Antibody Fv designs against a DUF1902 domain-containing protein

The target, a DUF1902 domain-containing protein from unclassified Devosia: MAKRAFYVRAKWDPTSRVYYTDSDIVGLHVEASTIEELEAIVMEVAPELIVSNHLSADDLVNKPMRELVPAILFEKPLAKAS

The starting Fv, with heavy (HC) and light (LC) chains each numbered sequentially: VH: QVQLVQSGAEVKKPGSSVKVSCKASGGSLSNNVFSWVRQAPGQGLEWMGWIDVSDGDTNYAQKFQGRVIITADESSNTAYMELNSLKSEDTAVYYCAKLDPIIRGGKIDPDGMPFEIWGQGTMVTVSS VL: DIVLTQTPLSLPVSLGDQASISCRSSQSLLDSDGNTYLHWYLQKPGQSPKLLIYKVHRRESGVPDRFSGSGSGTDFTLKISRVEAEDLGVYFCSQGSEDIPITFGAGTKLELK

In silico complex, binder last:
């Protein structure tokens, strides 16, 4: 499976009243009160999770740095009326 | 993507010890929390303990206090679980599992630790 | 320790059926911070458990939307809207409440009639 980009979708949890992440980044379970805070935390922590969980030792030795940090596609939730 | 690859099946005598390995393949052991969970044949799941690889801190279920030792070796990218004074009741499949904390408000919260990635399991049979 | 009681222990179904699995805890899982750390796993025959749902209703990545979780306090439910062959296996609930050892339910076997 070739992966050049990861997705992070913001979803609303009506019980906890927070946004949380749905992502193909292993280990990325973030929640926050606002979408802006959620995105900021995601962009802060996701690169290390990608290195830790999606890159092998061979990848780290054999690839230039810019190929080791694939795109992160942040998707906001669909607005629900109100 | 990281996979947890465990050591092979073992047959042990009562009173002996077993040490099961769990290698993080395609990723890193460092800065992660790993748990060990066992499943006796035809039975449910039983949590044994965890290790926080970042500082080596461990937490063991009361049932296993004094018998279990969980360790990590970052240089080999491998975590270990050693269970001592084996009894026939210890016959089970032993799993390692990666714990992923929920990150909230800019802080890592170890509560609510789902087991996202599991090893394939290691059968340990204790018989005379 | 918190005891998680799952019902039924065996759930025979036909493909395409709706399935409903209950998990009841011996005490409330509502943590002092307002969170509920109740999770669901599926163990297919011959495989390791896989995370399906965390924090009651949050589907893990790659889990189809035919799976849904609900509940609060002591009573929790996992529903499968249309059972497929790949859904067969044993379902476990688990809890990781603060300062309490992690425990699992005994499992519910979803199997063909």
């Amino acid at each position: 499976m070739a992966k050049r980009a990861f997705y992070v979708r913001a979803k609303w949890d009506p019980t906890s009243r927070v946004y949380y992440t749905d992502s193909d980044i292993v280990g990325l379970h973030v929640e926050a009160s606002t979408i802006e805070e959620l995105e900021a935390i995601v962009m802060e922590v996701a690169p290390e999770l990608i290195v830790s969980n999606h890159l092998s030792a061979d990848d780290l030795v054999n690839k230039p740095m810019r190929e080791l940090v694939p795109a992160i596609l942040f998707e906001k939730p669909l607005a629900k009326a109100s | 993507q990281v996979q947890l690859v465990q050591s092979g099946a073992e047959v042990k005598k009562p009173g002996s010890s077993v040490k099961v390995s769990c290698k993080a393949s395609g990723g890193s052991l460092s800065n992660n929390v790993f748990s060990w969970v066992r499943q006796a044949p035809g039975q449910g799941l039983e949590w044994m303990g965890w290790i926080d690889v970042s500082d080596g801190d461990t937490n063991y279920a009361q049932k296993f206090q004094g018998r279990v030792i969980i360790t990590a070796d970052e240089s080999s990218n491998t975590a270990y679980m050693e269970l001592n004074s084996l009894k026939s009741e210890d016959t089970a499949v032993y799993y390692c599992a990666k714990l992923d904390p929920i990150i909230r408000g800019g802080k890592i919260d170890p509560d609510g630790m789902p087991f996202e990635i599991w090893g394939q399991g290691t059968m340990v049979t204790v018989s005379s | 320790d918190i005891v998680l009681t799952q019902t039924p222990l065996s759930l025979p179904v036909s493909l395409g059926d709706q399935a409903s699995i209950s998990c009841r805890s011996s005490q409330s899982l509502l943590d002092s911070d307002g969170n509920t750390y109740l999770h669901w796993y599926l163990q297919k025959p011959g495989q390791s458990p896989k995370l399906l749902i965390y924090k009651v209703h949050r589907r893990e990545s790659g889990v189809p939307d035919r799976f849904s979780g609900s509940g609060s306090g002591t009573d929790f439910t996992l529903k499968i809207s249309r059972v497929e062959a790949e859904d067969l296996g044993v379902y476990f609930c688990s809890q990781g409440s603060e300062d309490i050892p992690i425990t699992f339910g005994a499992g519910t076997k979803l199997e063909l009639k």

Nothing here was measured: all structures and effects on binding are computed predictions.

Q: What do HC G26D and HC R104F do to the starting design?

A: The pair is computed to be strongly unfavorable. HC R104, in CDR-H3, originally forms a salt bridge with target E31, while HC G26, in CDR-H1, only grazes target N53 through S56. The mutant cannot be placed reliably, so its contacts are unknown. Losing the positive charge is a plausible cause, though the added aspartate may contribute. The starting design remains the working design.

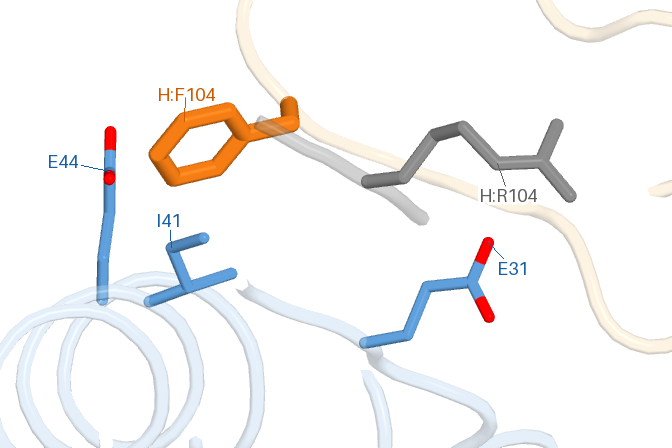
HC R104F overlaid on the earlier pose near target E31, I41 and E44, with the old side chain gray, the new one orange and target residues blue. In every panel, a dashed line is a polar contact in that particular model; the text follows the consensus of the predictions, so the two can differ.

Q: How does the working design respond to HC S28T with HC D100E?

A: The computed effect is about neutral, and neither mutation is kept. Threonine at HC 28 preserves the backbone hydrogen bond and packing with target S52, and glutamate at HC 100 rests against target G27 as aspartate does. HC K98 gains a hydrogen bond to target N53, with no evident benefit.

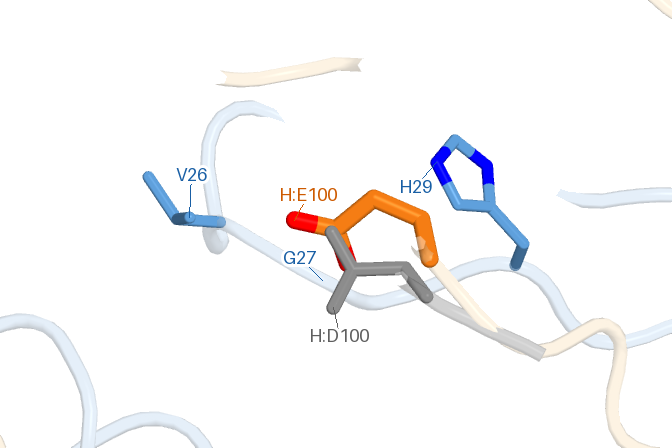
HC D100E beside target V26, G27 and H29.

Q: What about HC P114S with LC L30V?

A: This design is computed to be favorable. Neither position, in CDR-H3 and CDR-L1 respectively, holds a lasting contact with the target before or after. LC K55 gains a hydrogen bond to target S16, so the benefit may come indirectly from how the loops settle, but the contacts do not reveal which mutation matters. Both enter the working design.

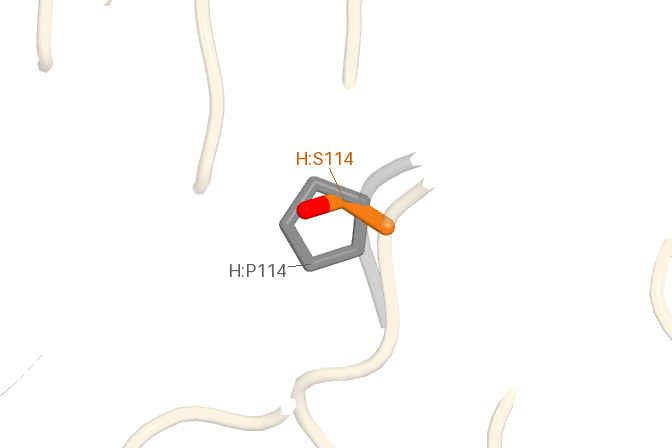
HC P114S, with no target residue near enough to be drawn.

Q: What follows from HC D100N and HC R104Y?

A: The result is computed to be very unfavorable, and both are dropped. Asparagine still lies against target G27, but tyrosine gives up the salt bridge to target E31 and finds no lasting partner. The pose shifts, separating HC I103 from target V45, HC E116 from target V26 and LC K55 from target S16. This suggests that the arginine helps anchor CDR-H3.

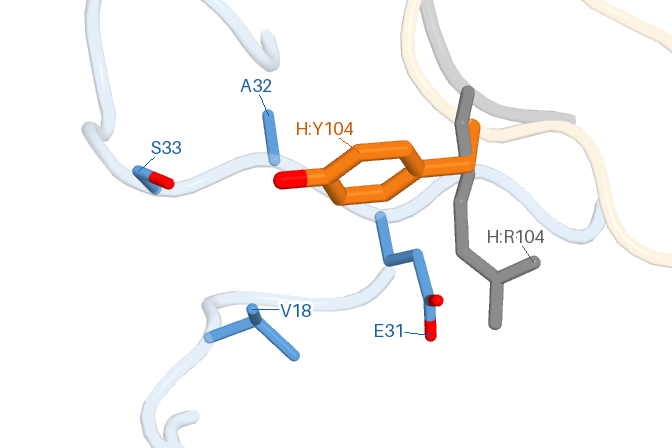
HC R104Y with target V18, E31, A32 and S33.

Q: How do the CDR-H1 neighbors HC G27D and HC S28N fare?

A: They are computed to be unfavorable and are not kept. HC 27 makes only glancing contact as either glycine or aspartate. At HC 28, asparagine loses the backbone hydrogen bond to target S52 and merely brushes it. Since a side chain does not form that bond itself, a change in loop shape is the likely explanation.

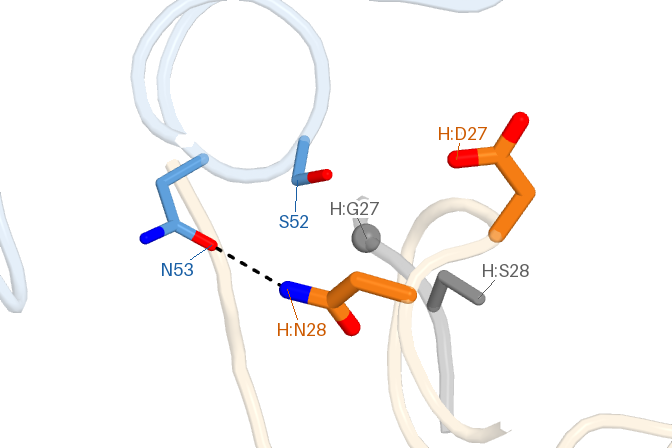
HC G27D and HC S28N near target S52 and N53, with the old binder overlaid on the new pose.

Q: What happens with HC G105W and LC S61H?

A: Together they are computed to be highly unfavorable, so the working design stands. HC G105 just reaches target I41, whereas tryptophan makes no stable contact. In CDR-L2, histidine trades the serine's hydrogen bonds to target Y7 and the S23 backbone for one to D22, and leans on S23 and D24. Further along, LC K55, H57 and R58 lose their respective hold on target S16, hold on T15 and packing against D13. Either larger side chain could be responsible.

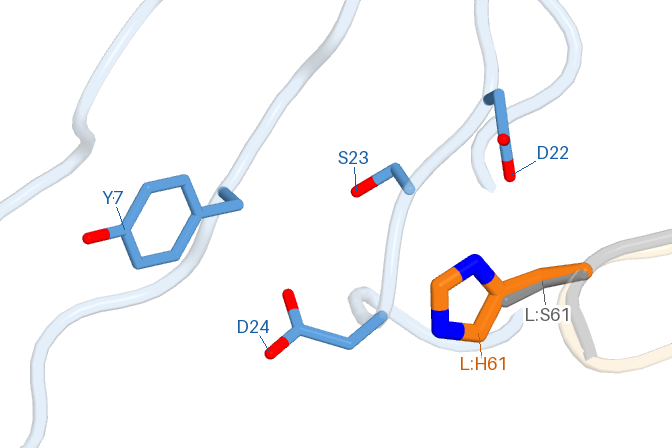
LC S61H among target Y7, D22, S23 and D24.

Q: And if the mutations are HC G27A and HC G105L?

A: The effect is computed to be strongly unfavorable, and both glycines stay. Alanine meets target L60, while leucine only skims target E31, E37 and I41. HC N31, HC K98 and LC H57 gain hydrogen bonds to target E48, N53 and D13, and the LC bonds to target T15 and S16 disappear. These exchanges hardly explain so large a drop. Perhaps one or both loops need glycine's backbone freedom.

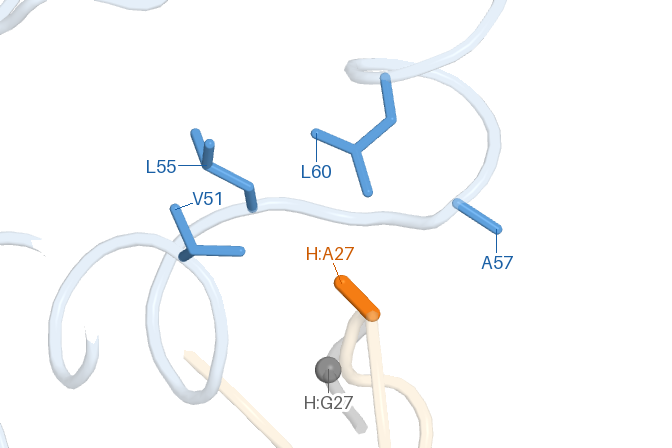
HC G27A near target V51, L55, A57 and L60, with the old binder overlaid on the new pose.

Q: What comes of HC S28G with HC D100V?

A: This pairing is computed to be unfavorable and is set aside. Glycine loses the backbone bond to target S52. Valine keeps the contact with target G27 and adds H29, whose hydrogen bonding passes from LC E60 to HC E116 and LC Y54. HC Q1 and E116 both leave target V26. The extra contacts at target H29 apparently do not repay those losses.

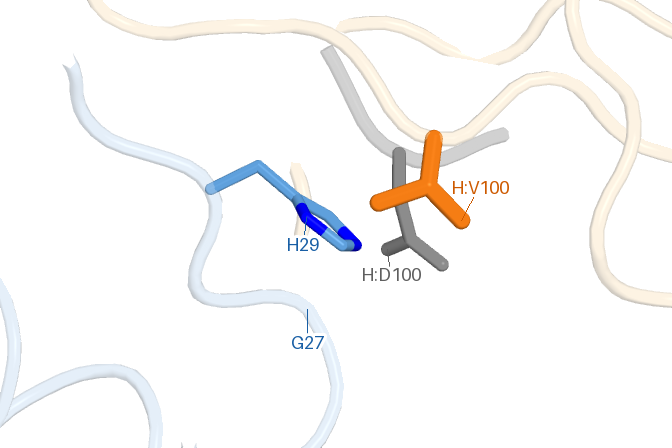
HC D100V next to target G27 and H29.

Q: What is the effect of HC S28L with HC R104F?

A: It is computed to be severely unfavorable, and neither is adopted. The mutations alter the residue backbone-bonded to target S52 and remove the arginine paired with target E31. No dependable pose emerges. Phenylalanine at HC 104 has now given this result with different partners, which points toward the lost arginine without isolating it.

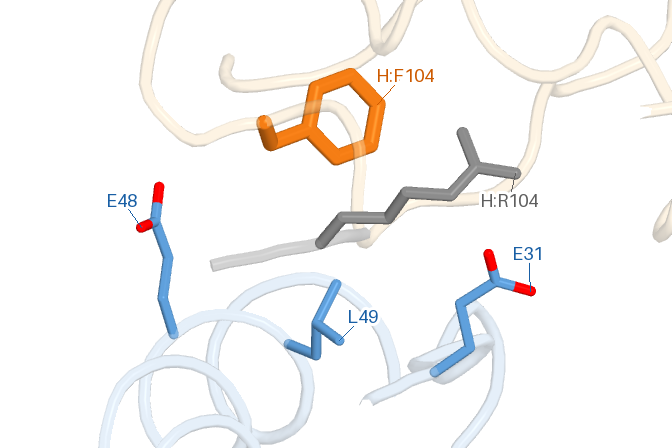
HC R104F overlaid on the earlier pose, with target E31, E48 and L49.

Q: How about HC I102L and LC R58Y?

A: The design is computed to be unfavorable and goes no further. Leucine sits against target H29, where isoleucine sat against E31. Tyrosine keeps the arginine's packing with target D13 and Y20, but replaces its salt bridges to D13 and E31 with hydrogen bonds to those residues and S16. Other bonds reshuffle: HC G105 gains a backbone bond to target E31, for example, and LC S61 loses target Y7. A neutral donor probably suits this acidic patch less well than a positive charge.

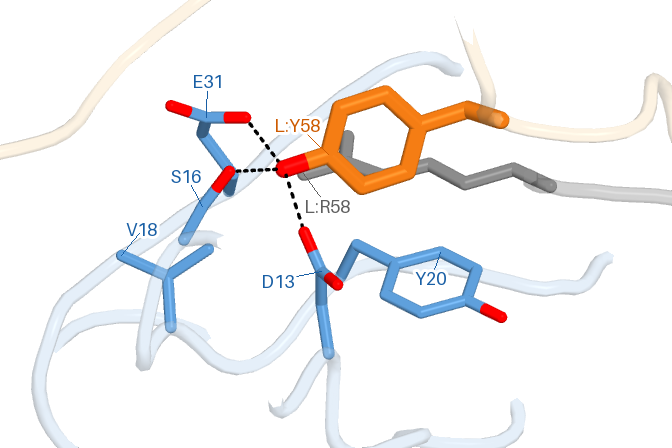
LC R58Y with target D13, S16, V18, Y20 and E31.

Q: Where do HC I103S and LC E60H lead?

A: To a design that is computed to be unfavorable, and is discarded. HC I103 forms backbone hydrogen bonds with target H29 and E31, much like an added strand, and nestles against target V30 and V45. Serine retains none of this. Histidine at LC 60 also loses the glutamate's hydrogen bond to target H29, although HC E116 picks one up. The hydrophobic side chain may help hold the backbone pairing in place.

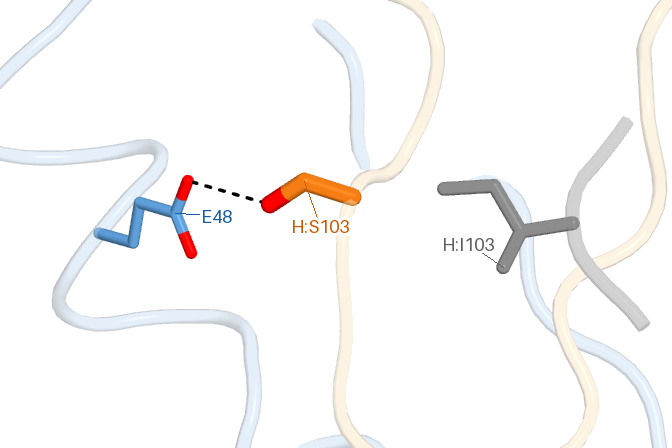
HC I103S and target E48, with the old binder overlaid on the new pose.

Q: What do HC S30T and LC S61N bring?

A: The combination is computed to be favorable. Asparagine keeps the hydrogen bond to target Y7, adds one to D22, and lies against S23 in place of bonding to its backbone. An amide, able both to donate and to accept, seems well matched to this polar spot. HC 30 still only grazes target S52, but neighboring HC N31 gains a hydrogen bond to target E48. Either mutation could supply the benefit, and both join the working design.

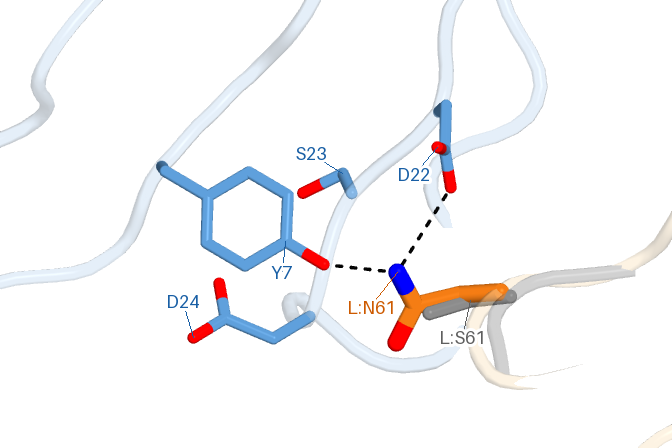
LC S61N among target Y7, D22, S23 and D24.

Q: What if LC E60D is combined with the reversion LC N61S?

A: That is computed to be unfavorable, so LC E60 and N61 remain. Aspartate, a carbon shorter, seems unable to reach far enough to hydrogen-bond with target H29. Serine holds target Y7 but gives up D22 and S23. HC E116 also comes away from target V26, and LC K55 from target S16.

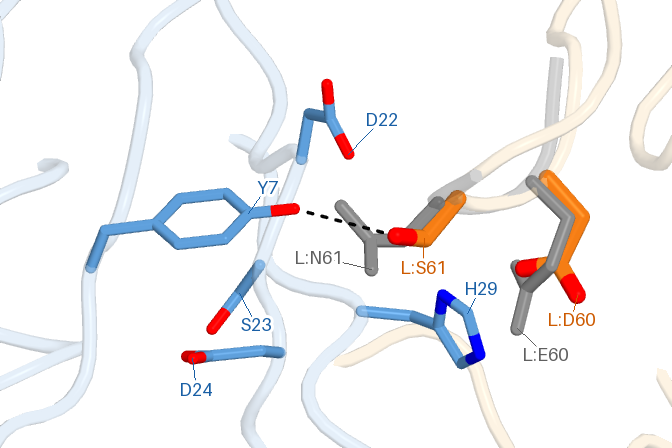
LC N61S and LC E60D with target Y7, D22, S23, D24 and H29.

Q: How does a design with HC R104E and LC R58V do?

A: It is computed to be strongly unfavorable and is not pursued. Both arginines form salt bridges with target E31, and LC R58 also pairs with target D13. With no trustworthy pose, the new contacts cannot be described, but removing these charges and adding an acid would be expected to turn attraction into repulsion.

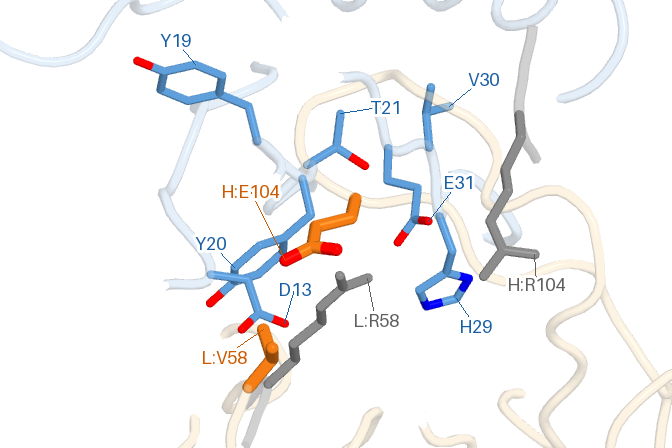
LC R58V and HC R104E overlaid on the earlier pose, near target D13, Y20, H29 and E31.

Q: What results from HC I103V and the framework mutation LC Y54Q?

A: These are computed to be unfavorable, leaving the working design unchanged. Valine preserves the backbone bonds to target H29 and E31 but no longer rests on V30 and V45. Glutamine stays against target H29, as tyrosine did, and adds a hydrogen bond. Packing of HC Q1 against target H54 and of HC S28 against target S52 is lost. As with serine, a smaller side chain at HC 103 appears to leave the hydrophobic patch underfilled.

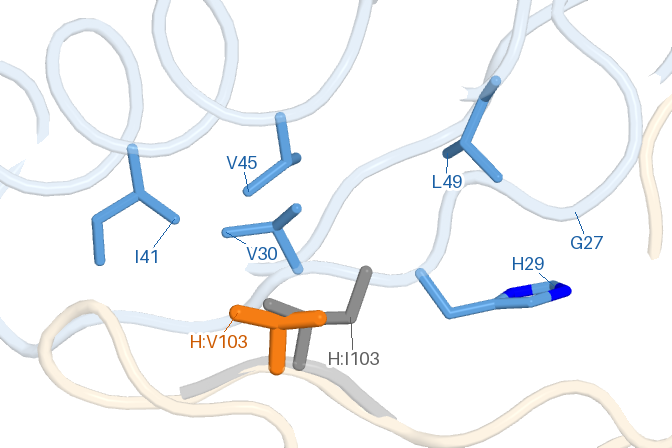
HC I103V with target G27, H29, V30, I41, V45 and L49.

Q: What do HC G26R and HC G27I do in CDR-H1?

A: Their joint effect is computed to be unfavorable, and neither is retained. Where the glycines made only light contact, arginine bonds to the backbone of target L55 and lies along S56, and isoleucine skims target S52 and N53. Meanwhile HC Q1 loses target V26 and H54, and HC V2 loses its backbone bond to target N53. The bulkier loop seems to displace the HC N-terminus.

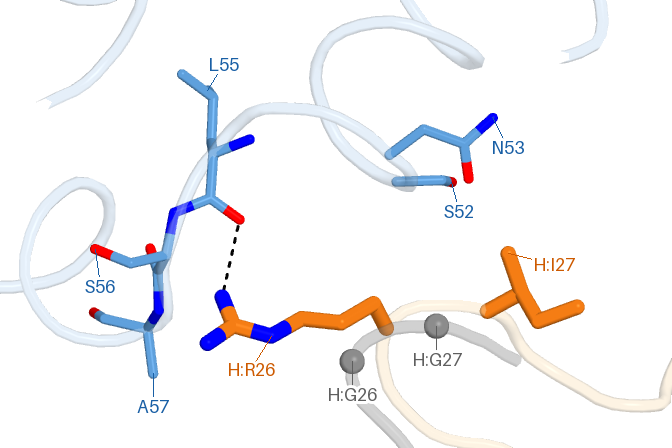
HC G26R and HC G27I near target S52, N53, L55 and S56, with the old binder overlaid on the new pose.

Q: What is the outcome of HC E116H with LC N35T?

A: The pair is computed to be unfavorable and is left out. Histidine stays against target V26 but lacks the glutamate's hydrogen bond to the target G27 backbone, for which a carboxylate is probably the better acceptor. Threonine, in CDR-L1, loses a faint contact with target E31. LC H57 switches from target T15 to D13, and the LC K55 bond to target S16 and HC Q1 contact with target H54 vanish.

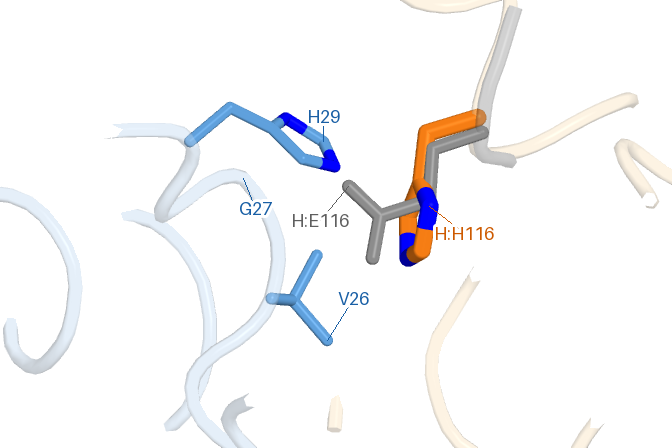
HC E116H beside target V26, G27 and H29.

Q: How does HC G27I fare alongside HC P101R?

A: This design is computed to be unfavorable and is not carried forward. Isoleucine now presses against target N53, while arginine, like the CDR-H3 proline before it, only brushes the target around H29. HC Q1 again loses target V26 and H54, and HC V2 its bond to N53. Both designs with HC G27I share these losses, suggesting that isoleucine crowds out the N-terminus.

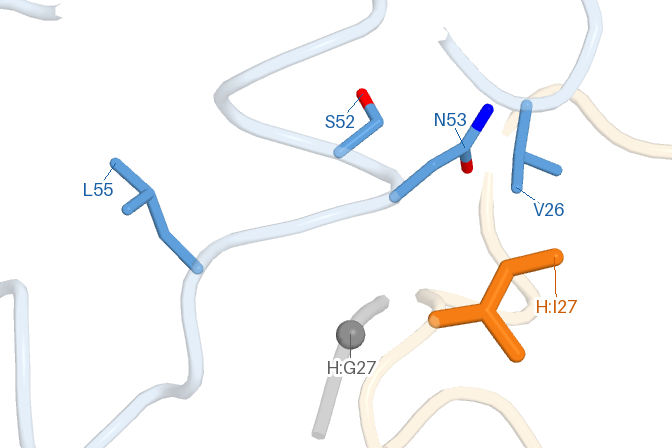
HC G27I with target V26, S52, N53 and L55.

Q: Which design comes out best overall?

A: The working design carrying HC S30T, HC P114S, LC L30V and LC S61N. It is computed to be favorable relative to the start, with moderate confidence in the predicted interface.

Its sequence: VH: QVQLVQSGAEVKKPGSSVKVSCKASGGSLTNNVFSWVRQAPGQGLEWMGWIDVSDGDTNYAQKFQGRVIITADESSNTAYMELNSLKSEDTAVYYCAKLDPIIRGGKIDPDGMSFEIWGQGTMVTVSS VL: DIVLTQTPLSLPVSLGDQASISCRSSQSLVDSDGNTYLHWYLQKPGQSPKLLIYKVHRRENGVPDRFSGSGSGTDFTLKISRVEAEDLGVYFCSQGSEDIPITFGAGTKLELK

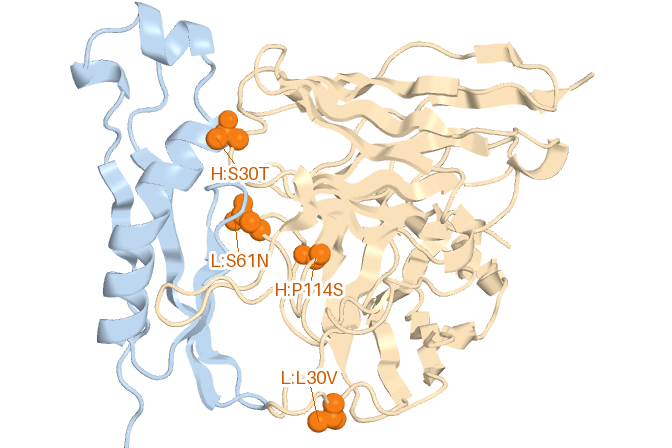
The final complex, with the target pale blue, the binder pale orange and side chains that differ from the start as orange spheres.

Q: What does this target want from a binder?

A: Mutations were always paired, so preferences at single positions are inferences. The predictions favor positive charge facing target E31 and D13, supplied by HC R104 and LC R58 with help from LC K55. They favor isoleucine at HC 103, large enough to cover target V30 and V45 while its backbone pairs with H29 and E31. Around this core, they favor glutamate at LC 60 for target H29, glutamate at HC 116 for the target G27 backbone, and asparagine at LC 61 for target Y7 and D22. Serine or threonine at HC 28 preserves the backbone bond to target S52, and HC Q1 and V2 need room beside target V26, N53 and H54.

The predictions argue against aromatic or acidic replacements at HC 104, neutral ones at LC 58, smaller side chains at HC 103, and replacing the glycines at HC 26, 27 and 105. New contacts tend not to pay when they come at the cost of existing salt bridges or backbone bonds.